The surface this binder covers is a stretch of β-strands and neighbouring loops on a bacterial DUF7700 domain-containing protein, where aromatic side chains lie among charged ones. The binder is a helical miniprotein of 66 residues. Every structure and every effect on binding described here is computed, not measured.

Target: MTQYTEYFGGTEYRFTLTHAGKLYPGDPFPHVEEHTTYYPAGVIAFGVEGRVLPEGELGGPTLHIFDTATGQEYLRFDAFPGFEHYHYLMPGVSNHVVGFDGAANGDFVTWLLDRVKHALPQLLGQTGGAGLVPQLDAKLVKDALAPIEAALRHSELSLANLRTARNI

Starting binder: GEVDLDKMSDDIALQNVRYLVEKYFDEMDRYEVMVLKEYLRQGQYKDALQFLLDIFGIPNEEVENQ

The predicted pose of the binder on its target:
């Protein structure tokens, strides 16, 4: 069991990060268009967003997977140092959040790109995007991964640089 | 009958949020704290309270409205 300390309203609290995942009703907070670069891949589009969370204490790169036709988000990988996690989304219905175990799995960006490269149908099949699986174009997906990796690893998306660029 | 959170004042909602965090903080994970902080940043105090009631399995009728 891993415990973390957070401050909330000036009071210190301890809490536990779970790795088993939890299912929440509804959607996560939406991506910010102005901070997102899109990489089309047929029936899906990837988005790479530089995120700074409330109070500016957490953040970093996020990979989104959207339905090209509807703009609905089905998968989200939040590569925030010390707070890596990912989502399986049923838009308007549920948000299944899974904590990342870096000790077991290594580097999060390496891990998530490996999952997208080799297991996207299985990942997408657990989401509101399951109907897109037969329409996935493996070549378009594969061709998007190198520029996506470069974006996810670019120092401009580190929390420190995001804060500097946004004056926060 | 249930307590209607839509009729609760923001001050009372925030009081309940603080009470629940103090009582149950060791059962919260980091994602839940992040979601709570975002609701509070947006001034959505009743949404913050409802989120906590949901994750702790607390019926709305157990919430103090005074």
């Amino acid at each position: 069991m891993t415990q973390y300390t957070e401050y909330f309203g000036g009071t210190e609290y301890r809490f536990t990060l779970t790795h088993a995942g939890k299912l929440y009703p509804g959607d996560p907070f939406p991506h910010v268009e102005e901070h997102t670069t899109y990489y089309p891949a047929g029936v899906i589009a990837f988005g790479v967003e530089g995120r700074v969370l409330p109070e500016g204490e957490l953040g970093g790169p996020t990979l989104h997977i959207f339905d090209t036709a509807t703009g609905q988000e089905y998968l989200r990988f939040d590569a925030f140092p010390g707070f890596e996690h990912y989502h399986y989304l049923m838009p308007g219905v549920s948000n299944h959040v899974v904590g990342f175990d870096g000790a077991a799995n290594g580097d999060f960006v390496t891990w998530l790109l490996d999952r997208v490269k080799h297991a996207l149908p299985q990942l997408l099949g657990q989401t509101g995007g399951a109907g897109l699986v037969p329409q996935l174009d493996a070549k378009l997906v594969k061709d998007a991964l190198a520029p996506i990796e470069a974006a996810l690893r670019h120092s401009e998306l580190s929390l420190a640089n995001l804060r500097t660029a946004r004056n926060i | 009958g249930e307590v209607d959170l839509d009729k609760m004042s923001d001050d009372i909602a925030l009081q309940n949020v603080r009470y629940l965090v103090e009582k149950y903080f060791d059962e919260m994970d980091r994602y839940e704290v992040m979601v709570l902080k975002e609701y509070l940043r947006q001034g959505q105090y009743k949404d913050a309270l409802q989120f906590l009631l949901d994750i702790f399995g607390i019926p709305n009728e157990e919430v103090e409205n005074q």

All mutations are in the binder. Each variant is built on the running best and compared with it, beginning with the starting design.

Would the Y31I variant outcompete the running best? Y31, on helix 2, packs against the target's Y24, F83, H87 and V97 and hydrogen-bonds to N95.

Result: No, it is predicted to lose heavily. No reliable binding pose emerges. Isoleucine is hydrophobic, but probably too short to span this aromatic patch, and it has no hydroxyl for N95.

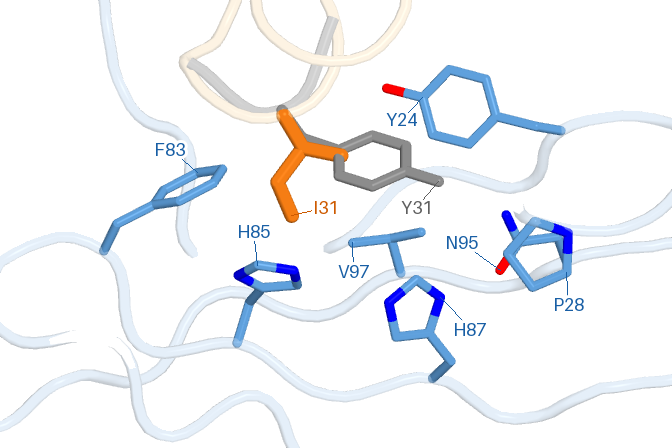
Y31I is laid onto the earlier pose near target Y24, F83, H87 and N95, with the old side chain gray, the new one orange and target residues blue. Only one of the repeated predictions is pictured each time, with dashes for its possible hydrogen bonds; the text goes by what most predictions agree on, which may be fewer bonds.

Does E32K improve or worsen binding? E32, also on helix 2, forms a salt bridge with target K22 and both hydrogen-bonds to and packs against target Y24.

Result: It greatly worsens predicted binding, leaving the binder's placement uncertain. Reversing the charge likely turns attraction to K22 into repulsion.

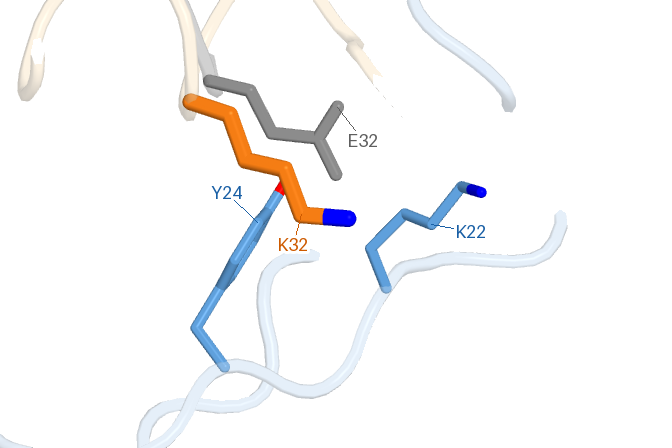
E32K is shown beside target K22 and Y24.

Is Y31A/L36Y affinity-enhancing, affinity-reducing or neutral? Y31 occupies the patch around target Y24 and F83, while L36, further along helix 2, rests on target F8.

Result: Strongly affinity-reducing in the model, with no convincing pose. Alanine removes the ring and hydroxyl at 31, which could be enough, though the larger residue at 36 may contribute.

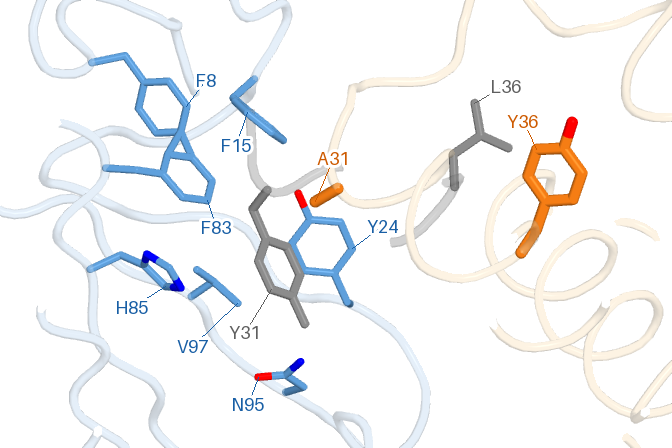
Y31A/L36Y is shown with target F8, Y24, F83 and N95.

Suppose K37M/Y39D were present: would the binder become poorer? On helix 2, K37 forms salt bridges with target E6, E55 and E57, hydrogen-bonds to the Y7 backbone and packs on F8 and E55. Y39 lies against target F29.

Result: Yes, far poorer by prediction, and no dependable complex forms. Methionine cannot pair with the glutamates, and aspartate offers a charge where a ring met a ring. Either could be responsible.

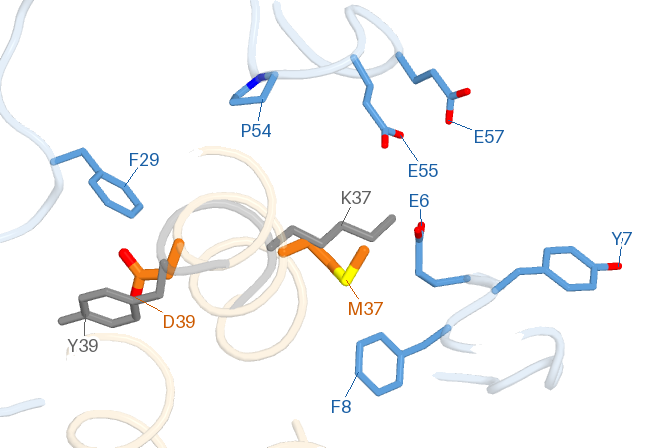
K37M/Y39D is shown with target E6, F29, E55 and E57.

Would E32R/R41F/I55V outcompete the running best? E32 pairs with target K22, R41 on helix 2 touches target P54, and I55 on helix 3 touches target Y24.

Result: No, it is expected to fall far behind, without a settled pose. A positive charge again faces K22, a plausible cause, although the other mutations cannot be cleared.

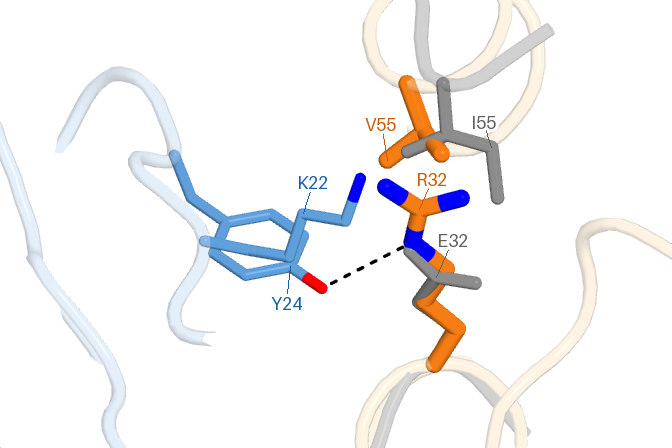
E32R and I55V are shown near target K22 and Y24.

Does F25Y/E32F help or hurt binding? F25, on helix 1, packs against target Y13 and R14, while E32 engages target K22 and Y24.

Result: It hurts predicted binding badly, and the model cannot place the binder with confidence. Phenylalanine at 32 can make neither the salt bridge nor the hydrogen bond, which makes it the likelier cause.

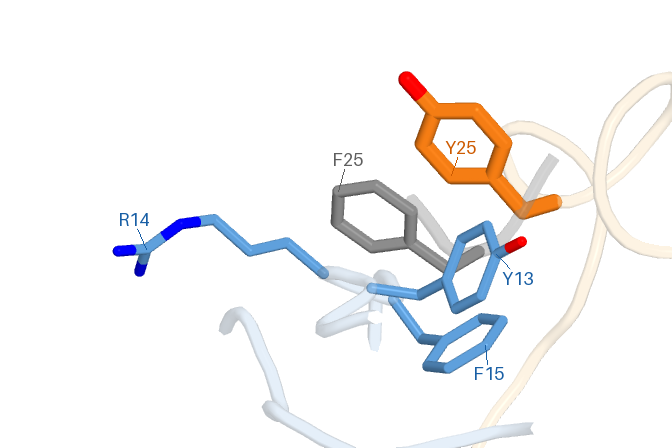
F25Y is shown beside target Y13, R14 and F15.

How would you classify M34V: enhancing, reducing or neutral? M34, on helix 2, packs against target L53 and F83.

Result: Affinity-enhancing, as computed, so M34V joins the running best. Valine touches the same residues, while elsewhere F25 loses target R14 and K37 loses target E57. These contacts do not explain the gain.

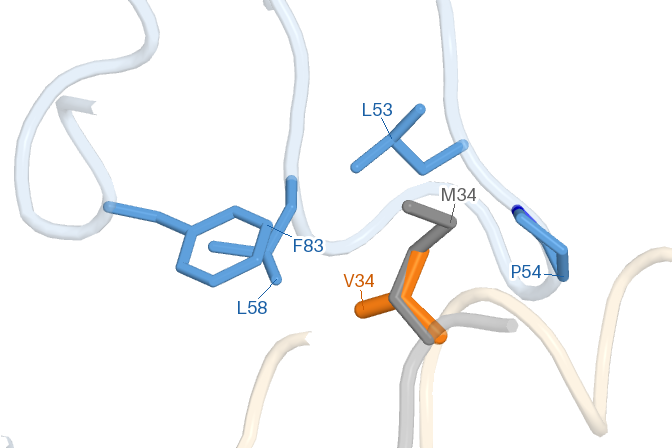
M34V is shown among target L53, P54, L58 and F83.

With V21L/Y31N in place, would binding be poorer? V21, on helix 1, touches target F8, and Y31 still sits against target Y24, F83, H87 and V97.

Result: Yes, it is predicted to be much poorer, with no trustworthy pose. Asparagine can hydrogen-bond but lacks tyrosine's reach and flat face. That fits the earlier losses at 31, though leucine's effect is not separated.

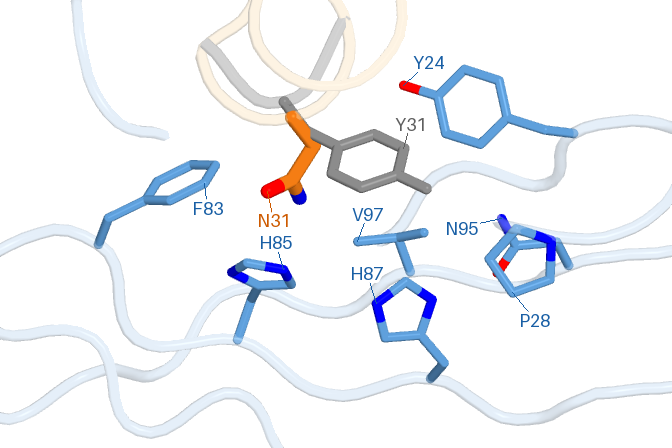
Y31N is laid onto the earlier pose near target Y24, F83, H87 and N95.

Would F25Y alone outcompete the running best? F25 now packs only against target Y13.

Result: Plausibly not; the two look evenly matched in the model, and the running best stays. Y25 merely grazes target T11. Binder V33 loses target F15, and K37 loses its bonds to target E6 and Y7, apparently at little cost. This tolerance points further toward E32F as the trouble in the earlier pair.

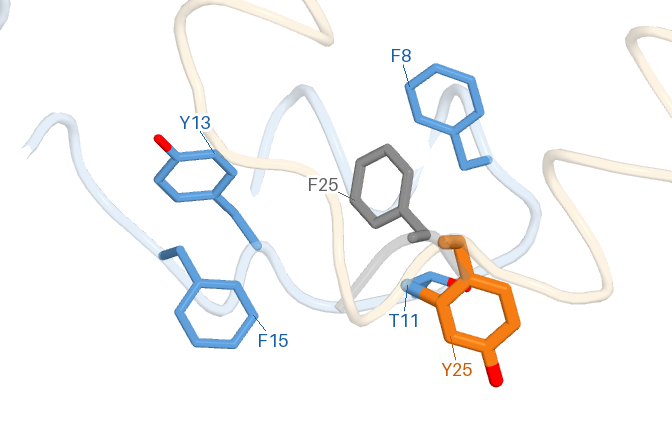
F25Y is shown with target F8, T11, Y13 and F15.

Can you tell whether V21A/M28R improves or worsens binding? V21 touches target F8, and M28, in the loop before helix 2, packs on target F15.

Result: It worsens computed binding considerably. A21 makes no lasting contact, and R28 forms a backbone-to-backbone hydrogen bond with target R14. Binder R30 trades target Y4 for F15, V33 gains Y13, and K37 lets go of E6 and Y7. Since F25Y tolerated those K37 losses, the missing hydrophobic packing at 21 and 28 is the likelier reason.

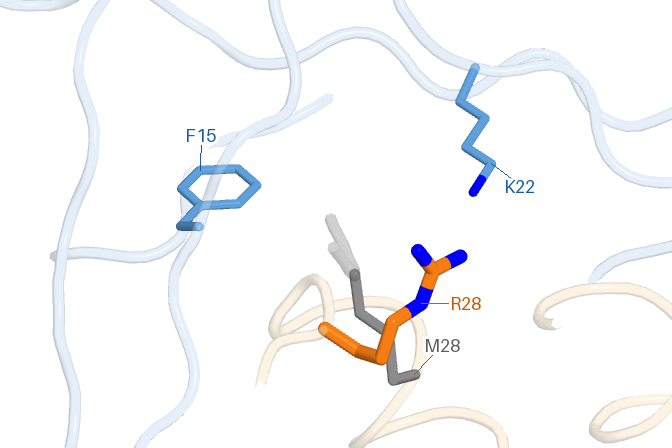
M28R is shown near target F15 and K22.

Is Y39G/I55L enhancing, reducing or neutral for affinity? Y39 covers target F29, and I55 leans on target Y24.

Result: Sharply affinity-reducing by prediction, with no credible pose. Glycine removes the ring and tends to destabilize helices, so it seems more damaging than the modest leucine swap, though neither is tested alone.

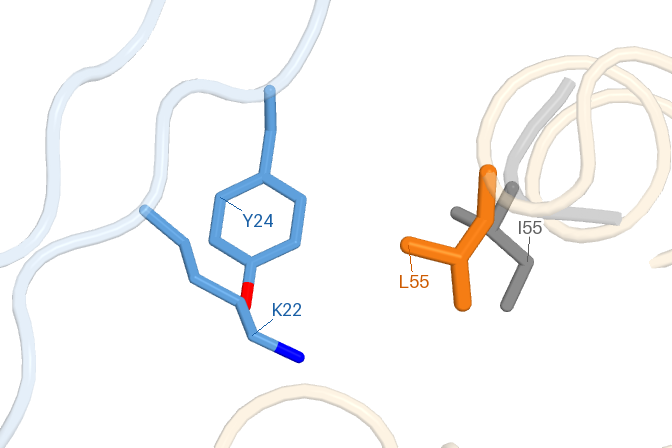
I55L is shown near target K22 and Y24.

Suppose we add D29Y/V34Q: does the binder become poorer? D29, in the loop, only brushes target F15, T18 and Y24, while V34 packs on target L53 and F83.

Result: No, it is predicted to bind better, and both mutations are carried forward. Y29 packs against target T16, L17, T18 and K22. Q34 keeps L53 and F83 and reaches L58, while K37 loses its hydrogen bond to the target's Y7 backbone. The larger side chains probably cover more surface, but the credit cannot be divided.

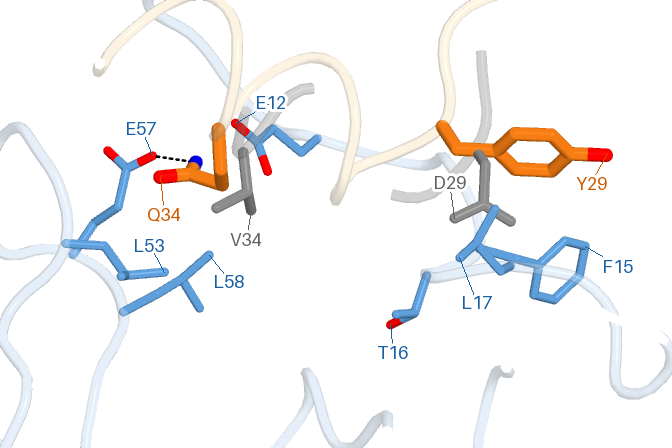
D29Y/V34Q is shown with target T16, L17, L53 and L58.

Would E32Q/D54S outcompete the running best? E32 holds target K22 and Y24, whereas D54, on helix 3, just skims target P25.

Result: No, it is expected to lose by a wide margin, and its pose is uncertain. Glutamine keeps glutamate's shape without its charge, suggesting that the salt bridge matters, although D54S may share the blame.

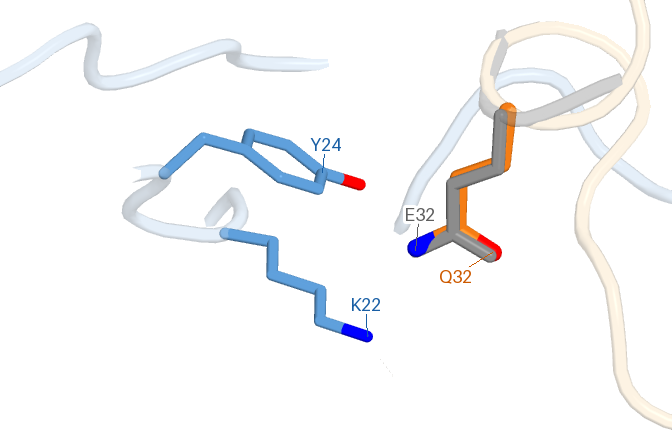
E32Q is laid onto the earlier pose beside target K22 and Y24.

Does E32D/Q34M improve or worsen binding? E32 engages target K22 and Y24, and Q34 lies against target L53, L58 and F83.

Result: It worsens modelled binding substantially. Yet D32 keeps the salt bridge, hydrogen bond and packing. M34 retains L53 and F83 but misses L58, and binder D54 now packs on target P25. The shorter acid may strain the fit, or reverting to methionine may be costly, but the contacts hardly explain so large a drop.

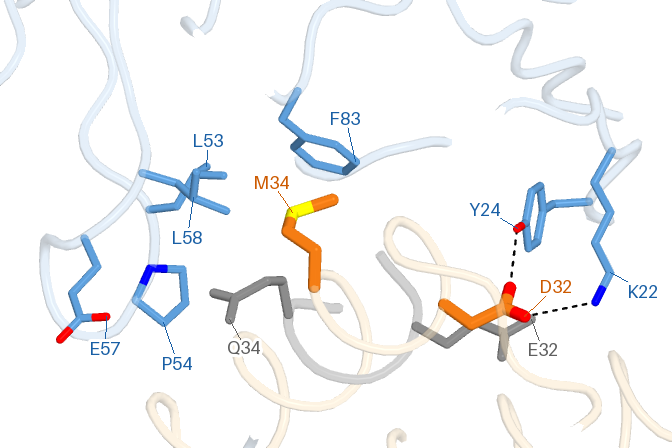
E32D/Q34M is shown with target K22, Y24, L53, L58 and F83.

Where does E27D belong: enhancing, reducing or neutral? E27 sits in the loop and has no consistent contact with the target.

Result: Strongly affinity-reducing in the prediction, with no reliable pose. Contacts offer no explanation. Aspartate might favor a different loop shape, but that is conjecture.

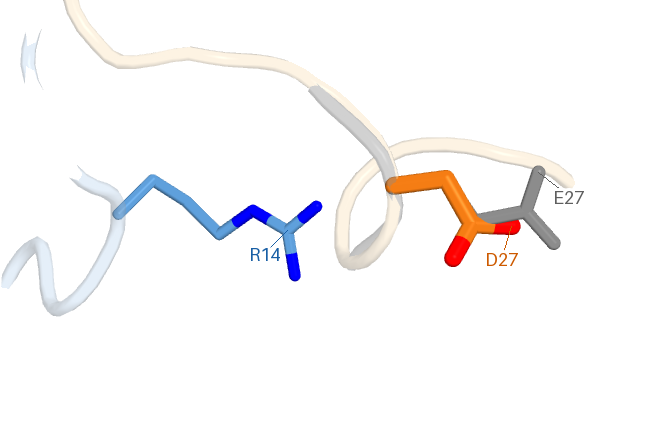
E27D is laid onto the earlier pose near target R14.

If E22M/R30Y/L40F were present, would binding be poorer? E22, on helix 1, hydrogen-bonds to and packs on target Y7. On helix 2, R30 packs on target L58 and F83, hydrogen-bonds to the G82 backbone and pairs its own backbone with that of F15. L40 touches target Y4 and F8.

Result: Yes, far poorer as computed, and the binder finds no clear placement. Losing arginine's reach to G82, losing glutamate's hydrogen bond or crowding F8 could each contribute.

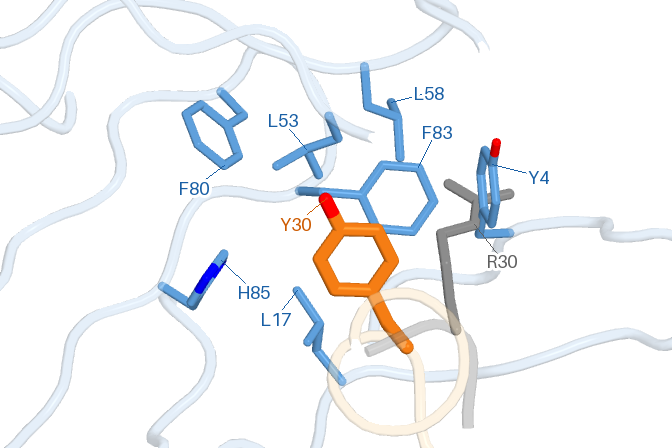
R30Y is shown among target Y4, L17, L58 and F83.

Would M28A/Y39V/D54H outcompete the running best? M28 now has no stable target contact, Y39 packs on target F29, and D54 lightly touches target P25.

Result: No, it is predicted to trail badly, with no dependable pose. Y39 has the clearest contact to lose, and every variant replacing it has fared poorly, though always alongside other mutations.

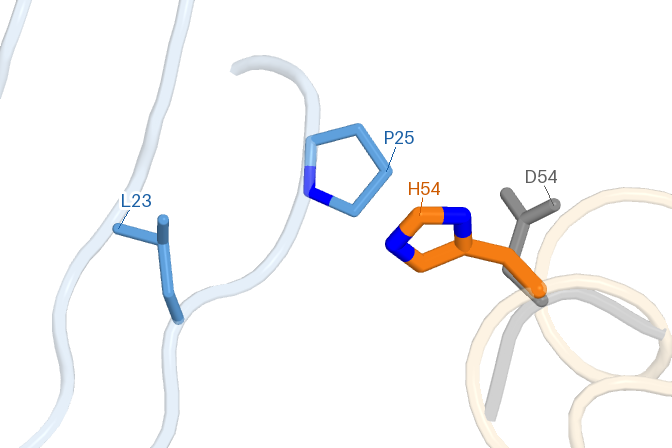
D54H is laid onto the earlier pose near target L23 and P25.

Can you tell whether R18Y/F25H/D26P improves or worsens binding? On helix 1, R18 only grazes target Q3 and Y7, and F25 no longer holds a steady contact. D26, in the loop, brushes target R14.

Result: It improves predicted binding, and all three are kept. Y18 packs on target F8 and G9. H25 packs on target Y13 and F15 and hydrogen-bonds to the R14 backbone, while the P26 backbone hydrogen-bonds to target T16. Binder V21 also gains target F15, E22 gains Y13, and Q34 hydrogen-bonds to E6. Together the mutations seem to seat helix 1 more closely, perhaps helped by proline stiffening the loop.

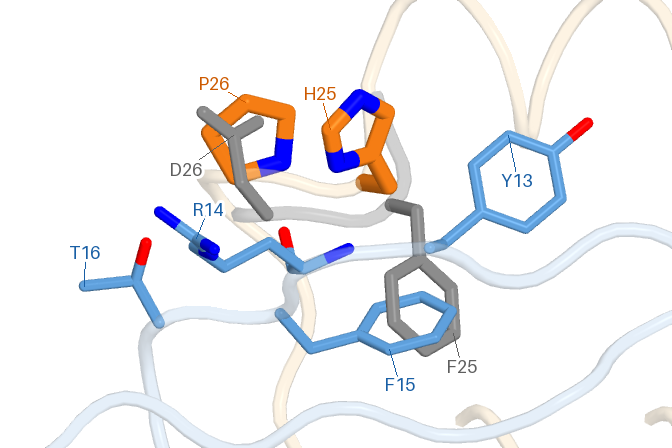
F25H and D26P are shown with target Y13, R14, F15 and T16, with the old binder laid onto the new pose.

This variant is the best overall. It differs from the start by R18Y/F25H/D26P/D29Y/V34Q, counting the valine introduced at 34 along the way, and is predicted to bind far better, with a confidently modelled interface.

Final binder: GEVDLDKMSDDIALQNVYYLVEKYHPEMYRYEVQVLKEYLRQGQYKDALQFLLDIFGIPNEEVENQ

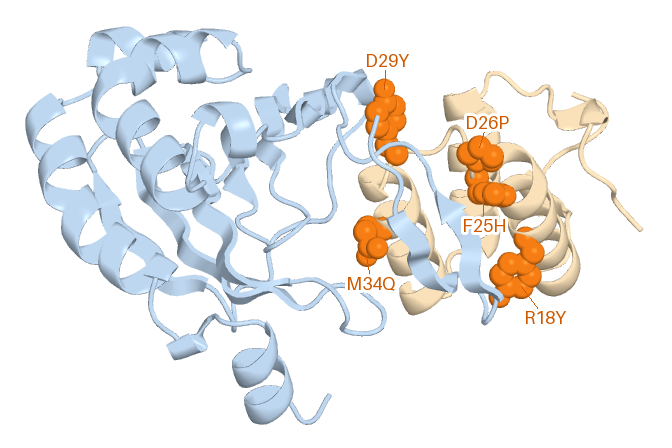
The whole final complex is shown with the target pale blue, the binder pale orange and the side chains that differ from the start as orange spheres.

What, then, does this target want? The predictions favor an interface carried by helix 2, with tyrosine at binder position 31 against target Y24, F83, H87, V97 and N95, and glutamate at 32 facing target K22 and Y24. With less certainty, since these change only in combinations, they favor arginine at 30, lysine at 37 among the target's glutamates, an aromatic ring at 39 over target F29, and hydrophobic residues at 21, 36 and 40 around target F8.

The predicted gains come from position 34 and from residues that had little contact. Valine beats methionine at 34, and glutamine there does well together with tyrosine at 29. Tyrosine at 18, histidine at 25 and proline at 26 are favored as a set along the target's F8 to T16 stretch. The predictions argue against shrinking Y31, reversing or removing the charge of E32, and stripping the ring from Y39. They also warn against assuming that a conservative mutation is harmless, even at a loop position such as 27 that makes no steady contact.